Reading the interface of a helical minibinder

The surface this binder covers is a stretch of helices and neighboring loops, where isoleucines, a proline and tyrosines lie among polar and charged side chains. It belongs to our target, the uncharacterized 9.1 kDa protein in the BM1 immunity protein 3' region of Carnobacterium maltaromaticum.

The target sequence: MATITDLLNDLKIDLGNESLQNVLENYLEELEQANAAVPIILGRMNIDISTAIRKDGVTLSEIQSKKLKELISISYIKYGY

The starting binder, 83 residues long: SALAKAISKLIVELFVKANEDYAPIENKILAGYRAKVAKLDKGDKKGRKKHEDEVWAQIMKAYRKLNKKYDKIYEAKAAKLRQ

A model of the two together, with the target as the first chain:
């Protein structure tokens, strides 16, 4: 079963956008440190991902877009640390 | 394929729109949290934990509502693309 970390690592593969890459890497690090409640981290992460996509006009592959859809569905229900 | 690319664009568009709806809701939830924590003694870990649990519940409720809304929109638009 995929973890949130697995999903984020899959999403960042072959990204053509430096800003989005940095967002994903920073939030992967924050999730590993677990200094705040996971739903708060994920909410901020999804907003920052959305901002990067809108600002830079990011194009995602079909696989990446499916992972993105899973991210918003999953972020509050399935994954403990 | 052209259909697969259209579905991918739809997913990204709705993700962005859902988070645009979510951002002000989260801001309000977090502003309420900060106001409550500001009234606590700095060493009051139990009070802080209580308010964190309340924020968690409020955020999860907001996500459930938005996920339900945008899944419905996605299915309608995706069905139209497949016609």
């Amino acid at each position: 079963m995929a973890t949130i970390t697995d999903l984020l690592n899959d999403l960042k593969i072959d990204l053509g956008n430096e800003s989005l890459q940095n967002v994903l890497e920073n939030y992967l690090e924050e999730l590993e440190q677990a200094n705040a409640a996971v739903p708060i981290i994920l909410g901020r992460m999804n907003i920052d991902i959305s901002t990067a996509i809108r600002k830079d006009g990011v194009t995602l592959s079909e696989i990446q877009s499916k992972k993105l859809k899973e991210l918003i569905s999953i972020s509050y229900i399935k994954y403990g640390y | 394929s052209a259909l697969a690319k259209a579905i991918s664009k739809l997913i990204v568009e709705l993700f962005v729109k859902a988070n645009e709806d979510y951002a002000p809701i989260e801001n309000k939830i977090l502003a309420g949290y900060r106001a409550k924590v500001a009234k606590l003694d700095k060493g009051d870990k139990k009070g802080r934990k209580k308010h964190e649990d309340e924020v968690w519940a409020q955020i999860m409720k907001a996500y459930r509502k938005l996920n339900k809304k945008y899944d419905k929109i996605y299915e309608a638009k995706a069905a139209k693309l497949r016609q």

Every structure and outcome here is a computed prediction, with nothing measured at the bench. Each trial makes one or more swaps in the parent sequence, meaning the best binder so far.

1. Take Y22S and W56M. Tyr22, on the binder's first helix, touches target Ile47, and Trp56, on its second, touches target Pro39. If this variant were built, would we expect it to beat the parent sequence? Probably not; it would fall short. No reliable bound arrangement emerges, so we cannot trace the loss to either swap.

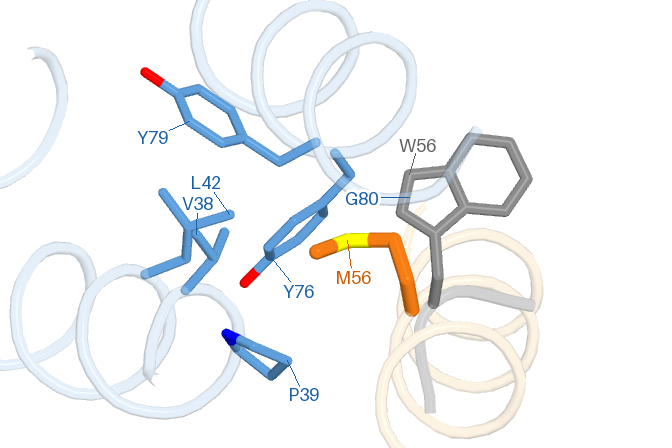
W56M near target Pro39, Leu42 and Tyr76, with the old binder laid onto the new pose, the old side chain gray, the new one orange and target residues blue. Each close-up shows one of several predicted models, with close polar atoms joined by dashes; a bond that most other predictions lack is treated as absent in the text.

2. Consider M60K and Y63V. Both old residues rest against target Tyr76, and binder Tyr63 also hydrogen-bonds to the target's Asn46 and Gly43 backbone. Is the variant predicted to retain less affinity than the parent sequence? Yes, it retains less. Its placement is uncertain, leaving no trustworthy contacts to explain why.

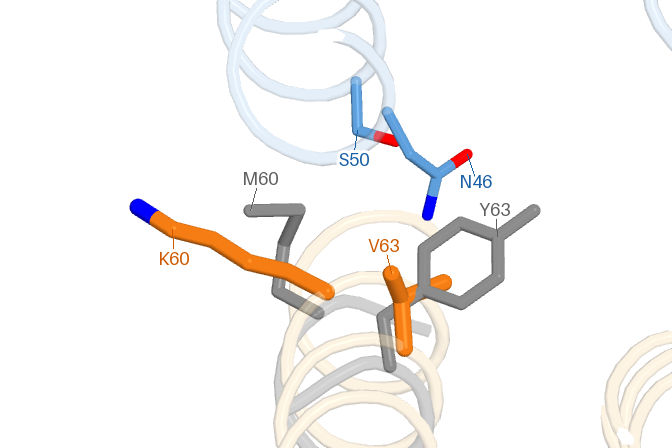
Y63V and M60K with target Asn46 and Ser50, the old binder laid onto the new pose.

3. Binder Val16 touches target Ile53, and binder Tyr22 touches target Ile47. Any predicted binding penalty from V16I with Y22M? Yes, a penalty. The binder finds no dependable position. Both variants lacking Tyr22 fare worse, which suggests its ring matters, though each carries another swap.

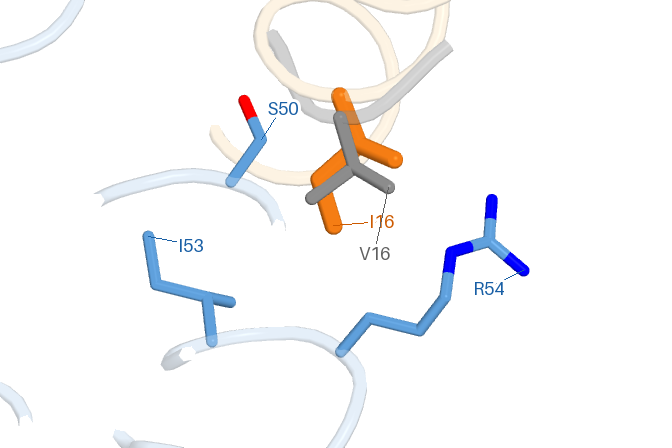
V16I beside target Ser50, Ile53 and Arg54.

4. V55I changes a contact with target Ile40, while Y63N replaces the tyrosine that meets target Gly43, Asn46 and Tyr76. Should we consider this a downgrade from the parent sequence? No, the prediction is essentially a lateral move. Binder Ile55 keeps the Ile40 contact, while Asn63 only grazes the target's Tyr76. The tyrosine's hydrogen bonds may be dispensable, or small gains along the first helix may compensate.

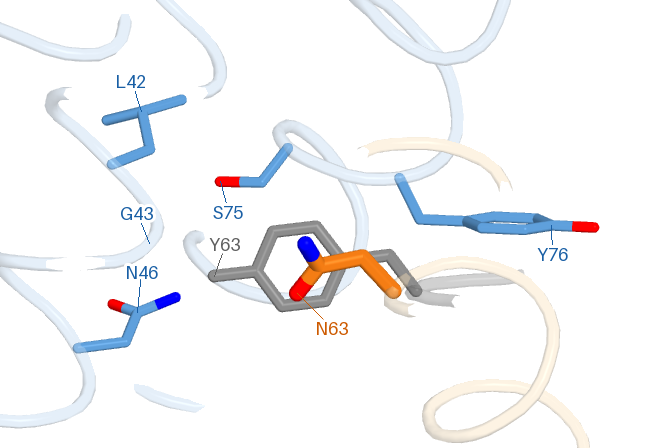
Y63N near target Gly43, Asn46 and Tyr76.

5. Now try F15A and N19Q. Binder Phe15 nestles among target Asn46, Ile49, Ser50, Ile53, Leu68 and Ile72, and binder Asn19 shares Asn46 and Ser50. Does the variant lose or gain predicted affinity? It loses affinity. The complex cannot be modelled with confidence. Emptying a largely hydrophobic pocket is the likely cause, although F15A is not tested alone.

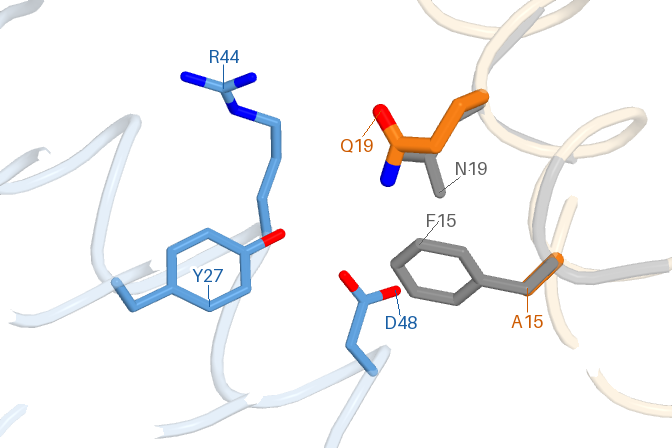
F15A and N19Q with target Tyr27, Arg44 and Asp48, the old binder laid onto the new pose.

6. Binder Glu26 lies against target Gly43, and binder Val55 against target Ile40. Do E26Y and V55A give better affinity than the parent sequence has? Yes, better predicted affinity, and both are carried forward. Tyr26 spreads over target Ile40, Gly43, Arg44 and Ile47 and hydrogen-bonds to the Ile40 backbone, while binder Ala55 makes no lasting contact. Glycine leaves a flat patch that plausibly suits a ring, though the gain belongs to the pair.

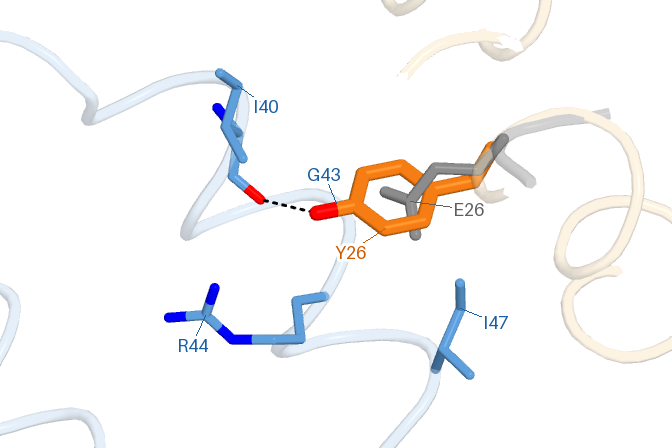
E26Y beside target Ile40, Gly43, Arg44 and Ile47.

7. E20K reverses a charge that forms a salt bridge with target Arg54, and A79K changes a residue off the interface. If built, would this variant be expected to outbind the parent sequence? Probably not; they would be even. Neither lysine holds on to the target. The bridge may be worth little, as exposed ones often are, or new contacts, such as binder Tyr22 bonding to the target's Gly43 backbone, may offset it.

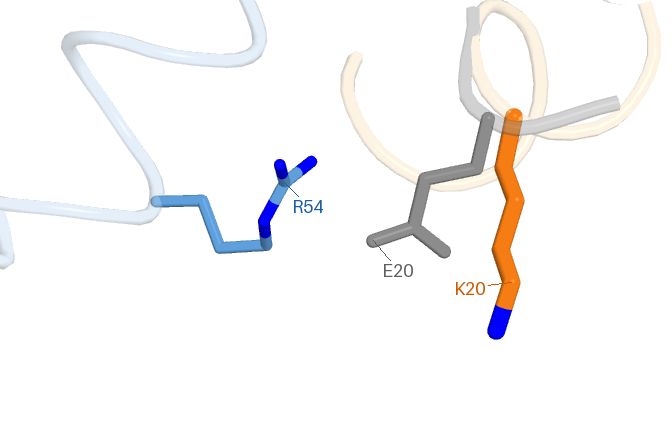
E20K with target Arg54.

8. Binder Ala18 has no regular partner, while binder Arg64 leans on target Tyr76. With A18F and R64D, does the variant retain less affinity than the parent sequence? No, it is predicted to retain about the same. Phe18 reaches target Ile72, and binder Asp64 lets go of the target. A gain and a loss may cancel, or both may be minor.

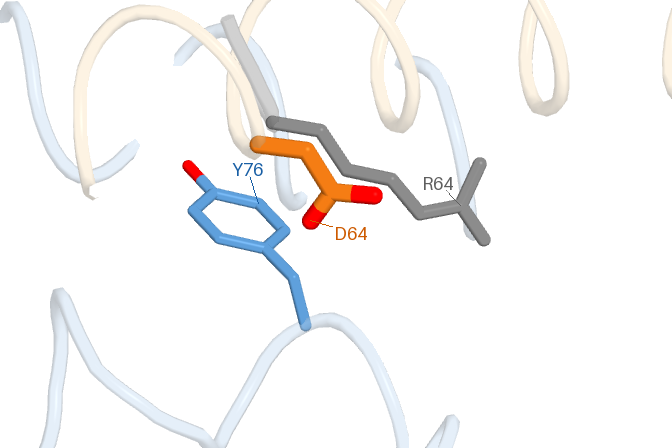
R64D with target Tyr76.

9. Here is A18F by itself, again replacing an alanine without a partner. Any computed binding penalty? None, and no bonus either. This time the ring makes no consistent contact with the target, which suggests that these surroundings offer it no firm seat.

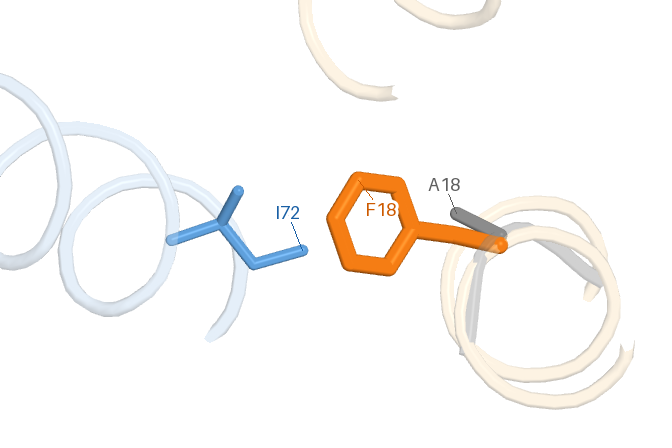
A18F with target Ile72.

10. Binder Ser8 touches target Glu62 and hydrogen-bonds to target Ser65, while binder Trp56 meets target Pro39 and Tyr81. Should S8T with W56Y count as a downgrade? Yes, a predicted downgrade. Thr8 touches target Leu60 and Ser65 but lacks the hydrogen bond. Tyr56 keeps target Pro39 and bonds to the backbone of target Tyr79 and Gly80. Those bonds apparently fail to repay losses along the first helix, where binder Ile11 also leaves target Lys69.

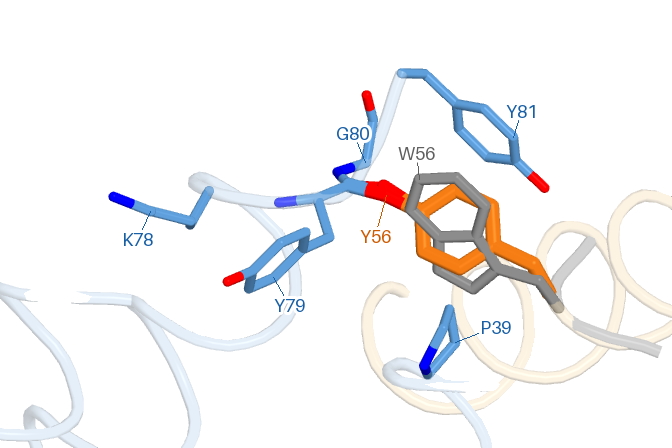
W56Y near target Pro39, Tyr79, Gly80 and Tyr81.

11. W56A, on its own, removes the large ring lying against target Pro39 and Tyr81. Does the binder lose or gain affinity relative to the parent sequence? It is predicted to gain a great deal, and the swap is kept. Ala56 still touches target Pro39, and no new contact explains the gain. Perhaps bulk here hinders the binder from settling, which would fit the poorer variants carrying methionine or tyrosine.

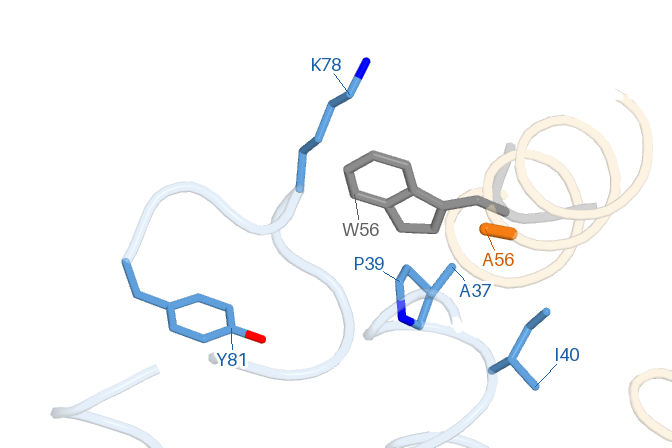
W56A near target Pro39, Ile40 and Tyr81.

12. Binder Val16 touches target Ile53 and Arg54, and binder Tyr63 bonds to target Asn46 while resting on target Tyr76. Do V16L and Y63W give better predicted affinity? No, about equal affinity. Leu16 adds target Ser50, and Trp63 adds target Ile72 but gives up the hydrogen bond. With binder Tyr26 also losing its packing against target Ile40, the larger side chains seem only to trade contacts.

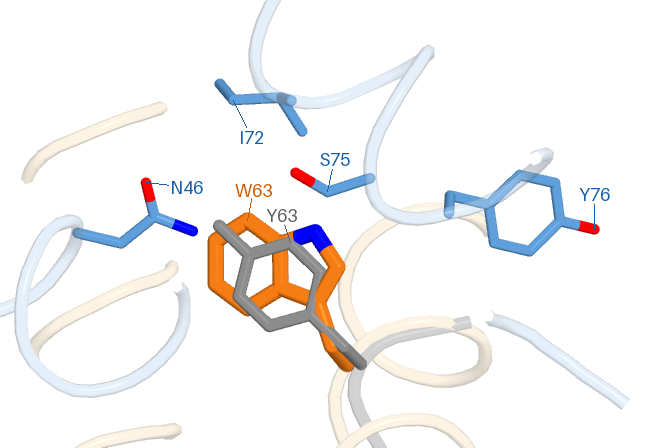
Y63W among target Asn46, Ile72, Ser75 and Tyr76.

13. Turn to S1R and A23M. Binder Ser1 is free of the target, and binder Ala23 sits against target Ile47. Would this variant, once built, be expected to beat the parent sequence? Probably not; it would fall short. Arg1 just brushes target Glu62. Met23 keeps the contact with target Ile47, but binder Tyr22 loses it, so the longer side chain may be displacing its neighbor.

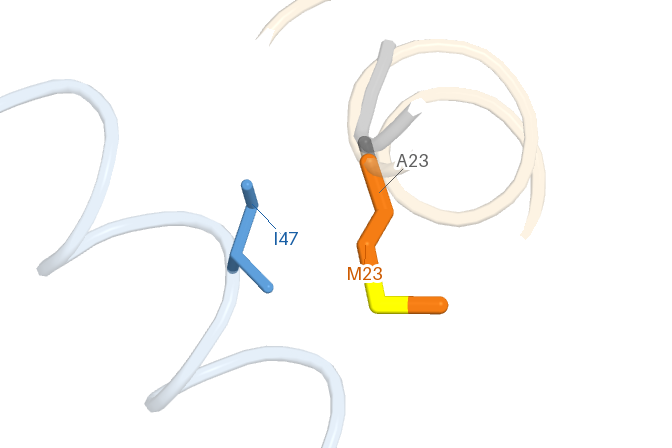
A23M beside target Ile47.

14. Binder Ala4 touches target Glu62, and binder Ile59 covers target Pro39 and Ile40. With A4K and I59Y, does the variant retain less modelled affinity? Yes, it retains less. Lys4 meets target Glu62 without forming a salt bridge. Tyr59 keeps target Pro39 but exchanges Ile40 for Gly43, bonding to its backbone. A compact hydrophobic side chain may fit better here, though neither swap is isolated.

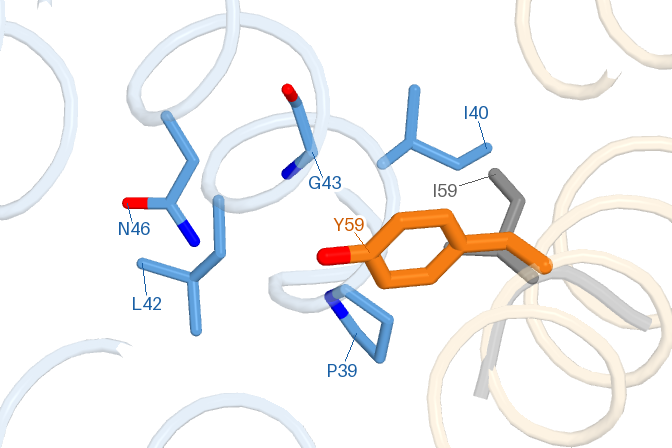
I59Y near target Pro39, Ile40 and Gly43.

15. Pair A18F with Y63G. Binder Ala18 still lacks a partner, and binder Tyr63 engages target Asn46 and Tyr76. Any predicted binding penalty? None; it is a bonus, and both swaps join the parent sequence. Gly63 scarcely reaches target Tyr76, but binder Phe18 now lies on target Ile72 and Tyr76, and binder Tyr22 reaches Tyr76 too. Since A18F alone is neutral in an earlier parent sequence, removing the tyrosine plausibly opens room for the first helix's rings.

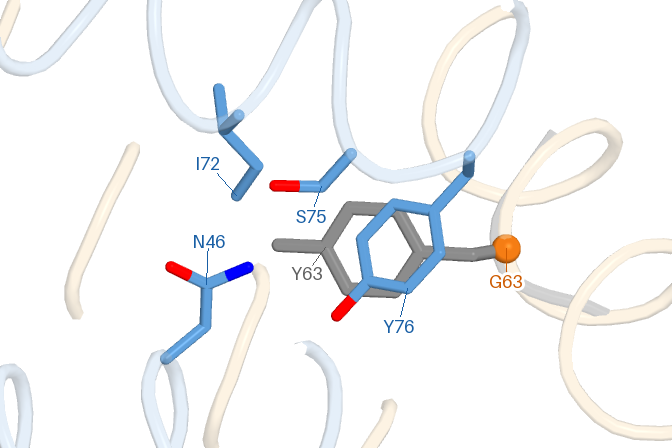
Y63G among target Asn46, Ile72, Ser75 and Tyr76.

16. Binder Ala4 adjoins target Glu62, and binder Asn19 touches target Asn46, Ile47 and Ser50. Should A4E with N19Q be considered a downgrade? No, it is computed to be essentially a lateral move. Gln19 keeps the same partners, and Glu4 seems tolerated near the like charge of target Glu62, perhaps because water screens it. This tolerance of glutamine also points toward F15A as the trouble in trial 5.

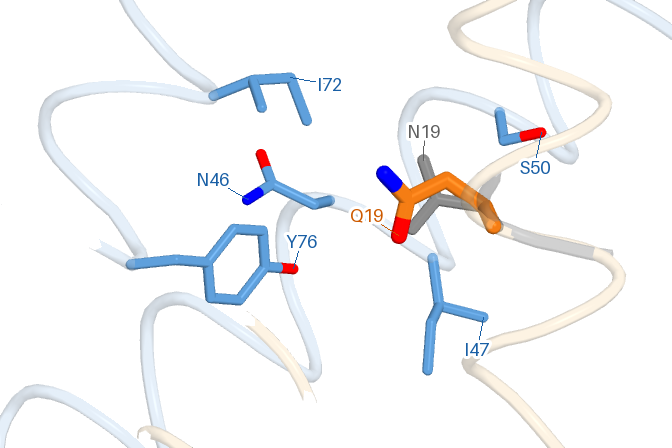
N19Q near target Asn46, Ile47 and Ser50.

17. Binder Met60 lies among target Pro39, Tyr76, Ile77, Tyr79 and Tyr81, while binder Gly63 only skims Tyr76. Do M60K and G63Y give better affinity than the parent sequence has? No, far poorer predicted affinity. Lys60 keeps only target Pro39 and Tyr79. Tyr63 bonds to target Asn46 again and covers Ile72 and Tyr76, which binder Phe18 loses. A charge in a hydrophobic niche and competition between rings may both contribute.

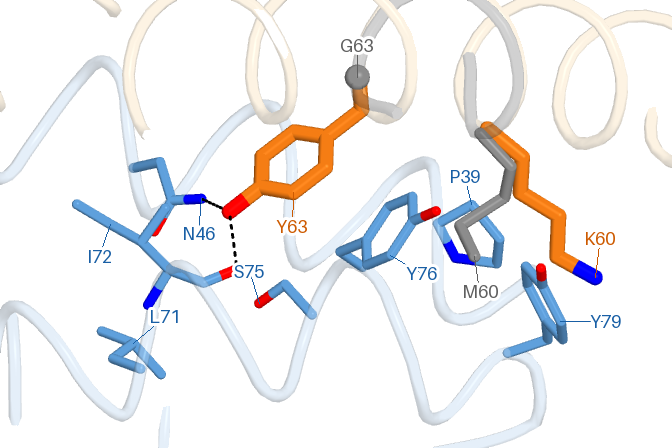
M60K and G63Y with target Pro39, Asn46, Ile72, Tyr76 and Tyr79.

The best design overall comes from trial 15. It carries A18F, E26Y, V55A, W56A and Y63G, has a confidently modelled interface, and is predicted to bind far better than the start.

Its sequence: SALAKAISKLIVELFVKFNEDYAPIYNKILAGYRAKVAKLDKGDKKGRKKHEDEAAAQIMKAGRKLNKKYDKIYEAKAAKLRQ

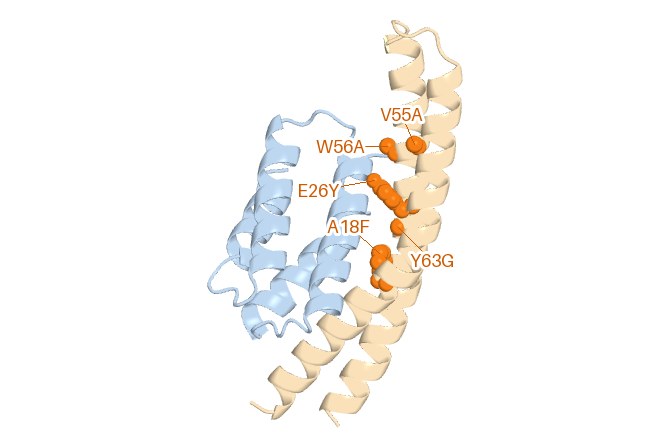
The whole final complex, with the target pale blue, the binder pale orange and side chains that differ from the start as orange spheres.

So what does this target want? Along the binder's first helix, the predictions favor a row of aromatic side chains: Phe15 in the pocket lined by target Ile49, Ile53, Leu68 and Ile72, Phe18 on target Ile72 and Tyr76, and Tyr22 and Tyr26 over target Gly43 and Ile47. They also lean toward keeping binder Ala23 small and binder Ser8 bonded to target Ser65.

On the second helix, they favor hydrophobic Ile59 and Met60 around target Pro39, with Met60 reaching the target's tyrosine-rich loop, and small side chains nearby: alanine at binder position 56, and glycine at 63 when Phe18 is present. The case for Ala56 is the cleanest, since most other preferences rest on paired swaps.

The predictions argue against removing the rings at binder positions 15 and 22, placing lysine at 60, or putting bulky side chains at 23 and 56 or tyrosine at 59. Here they appear to reward a close hydrophobic fit more consistently than an extra hydrogen bond or salt bridge.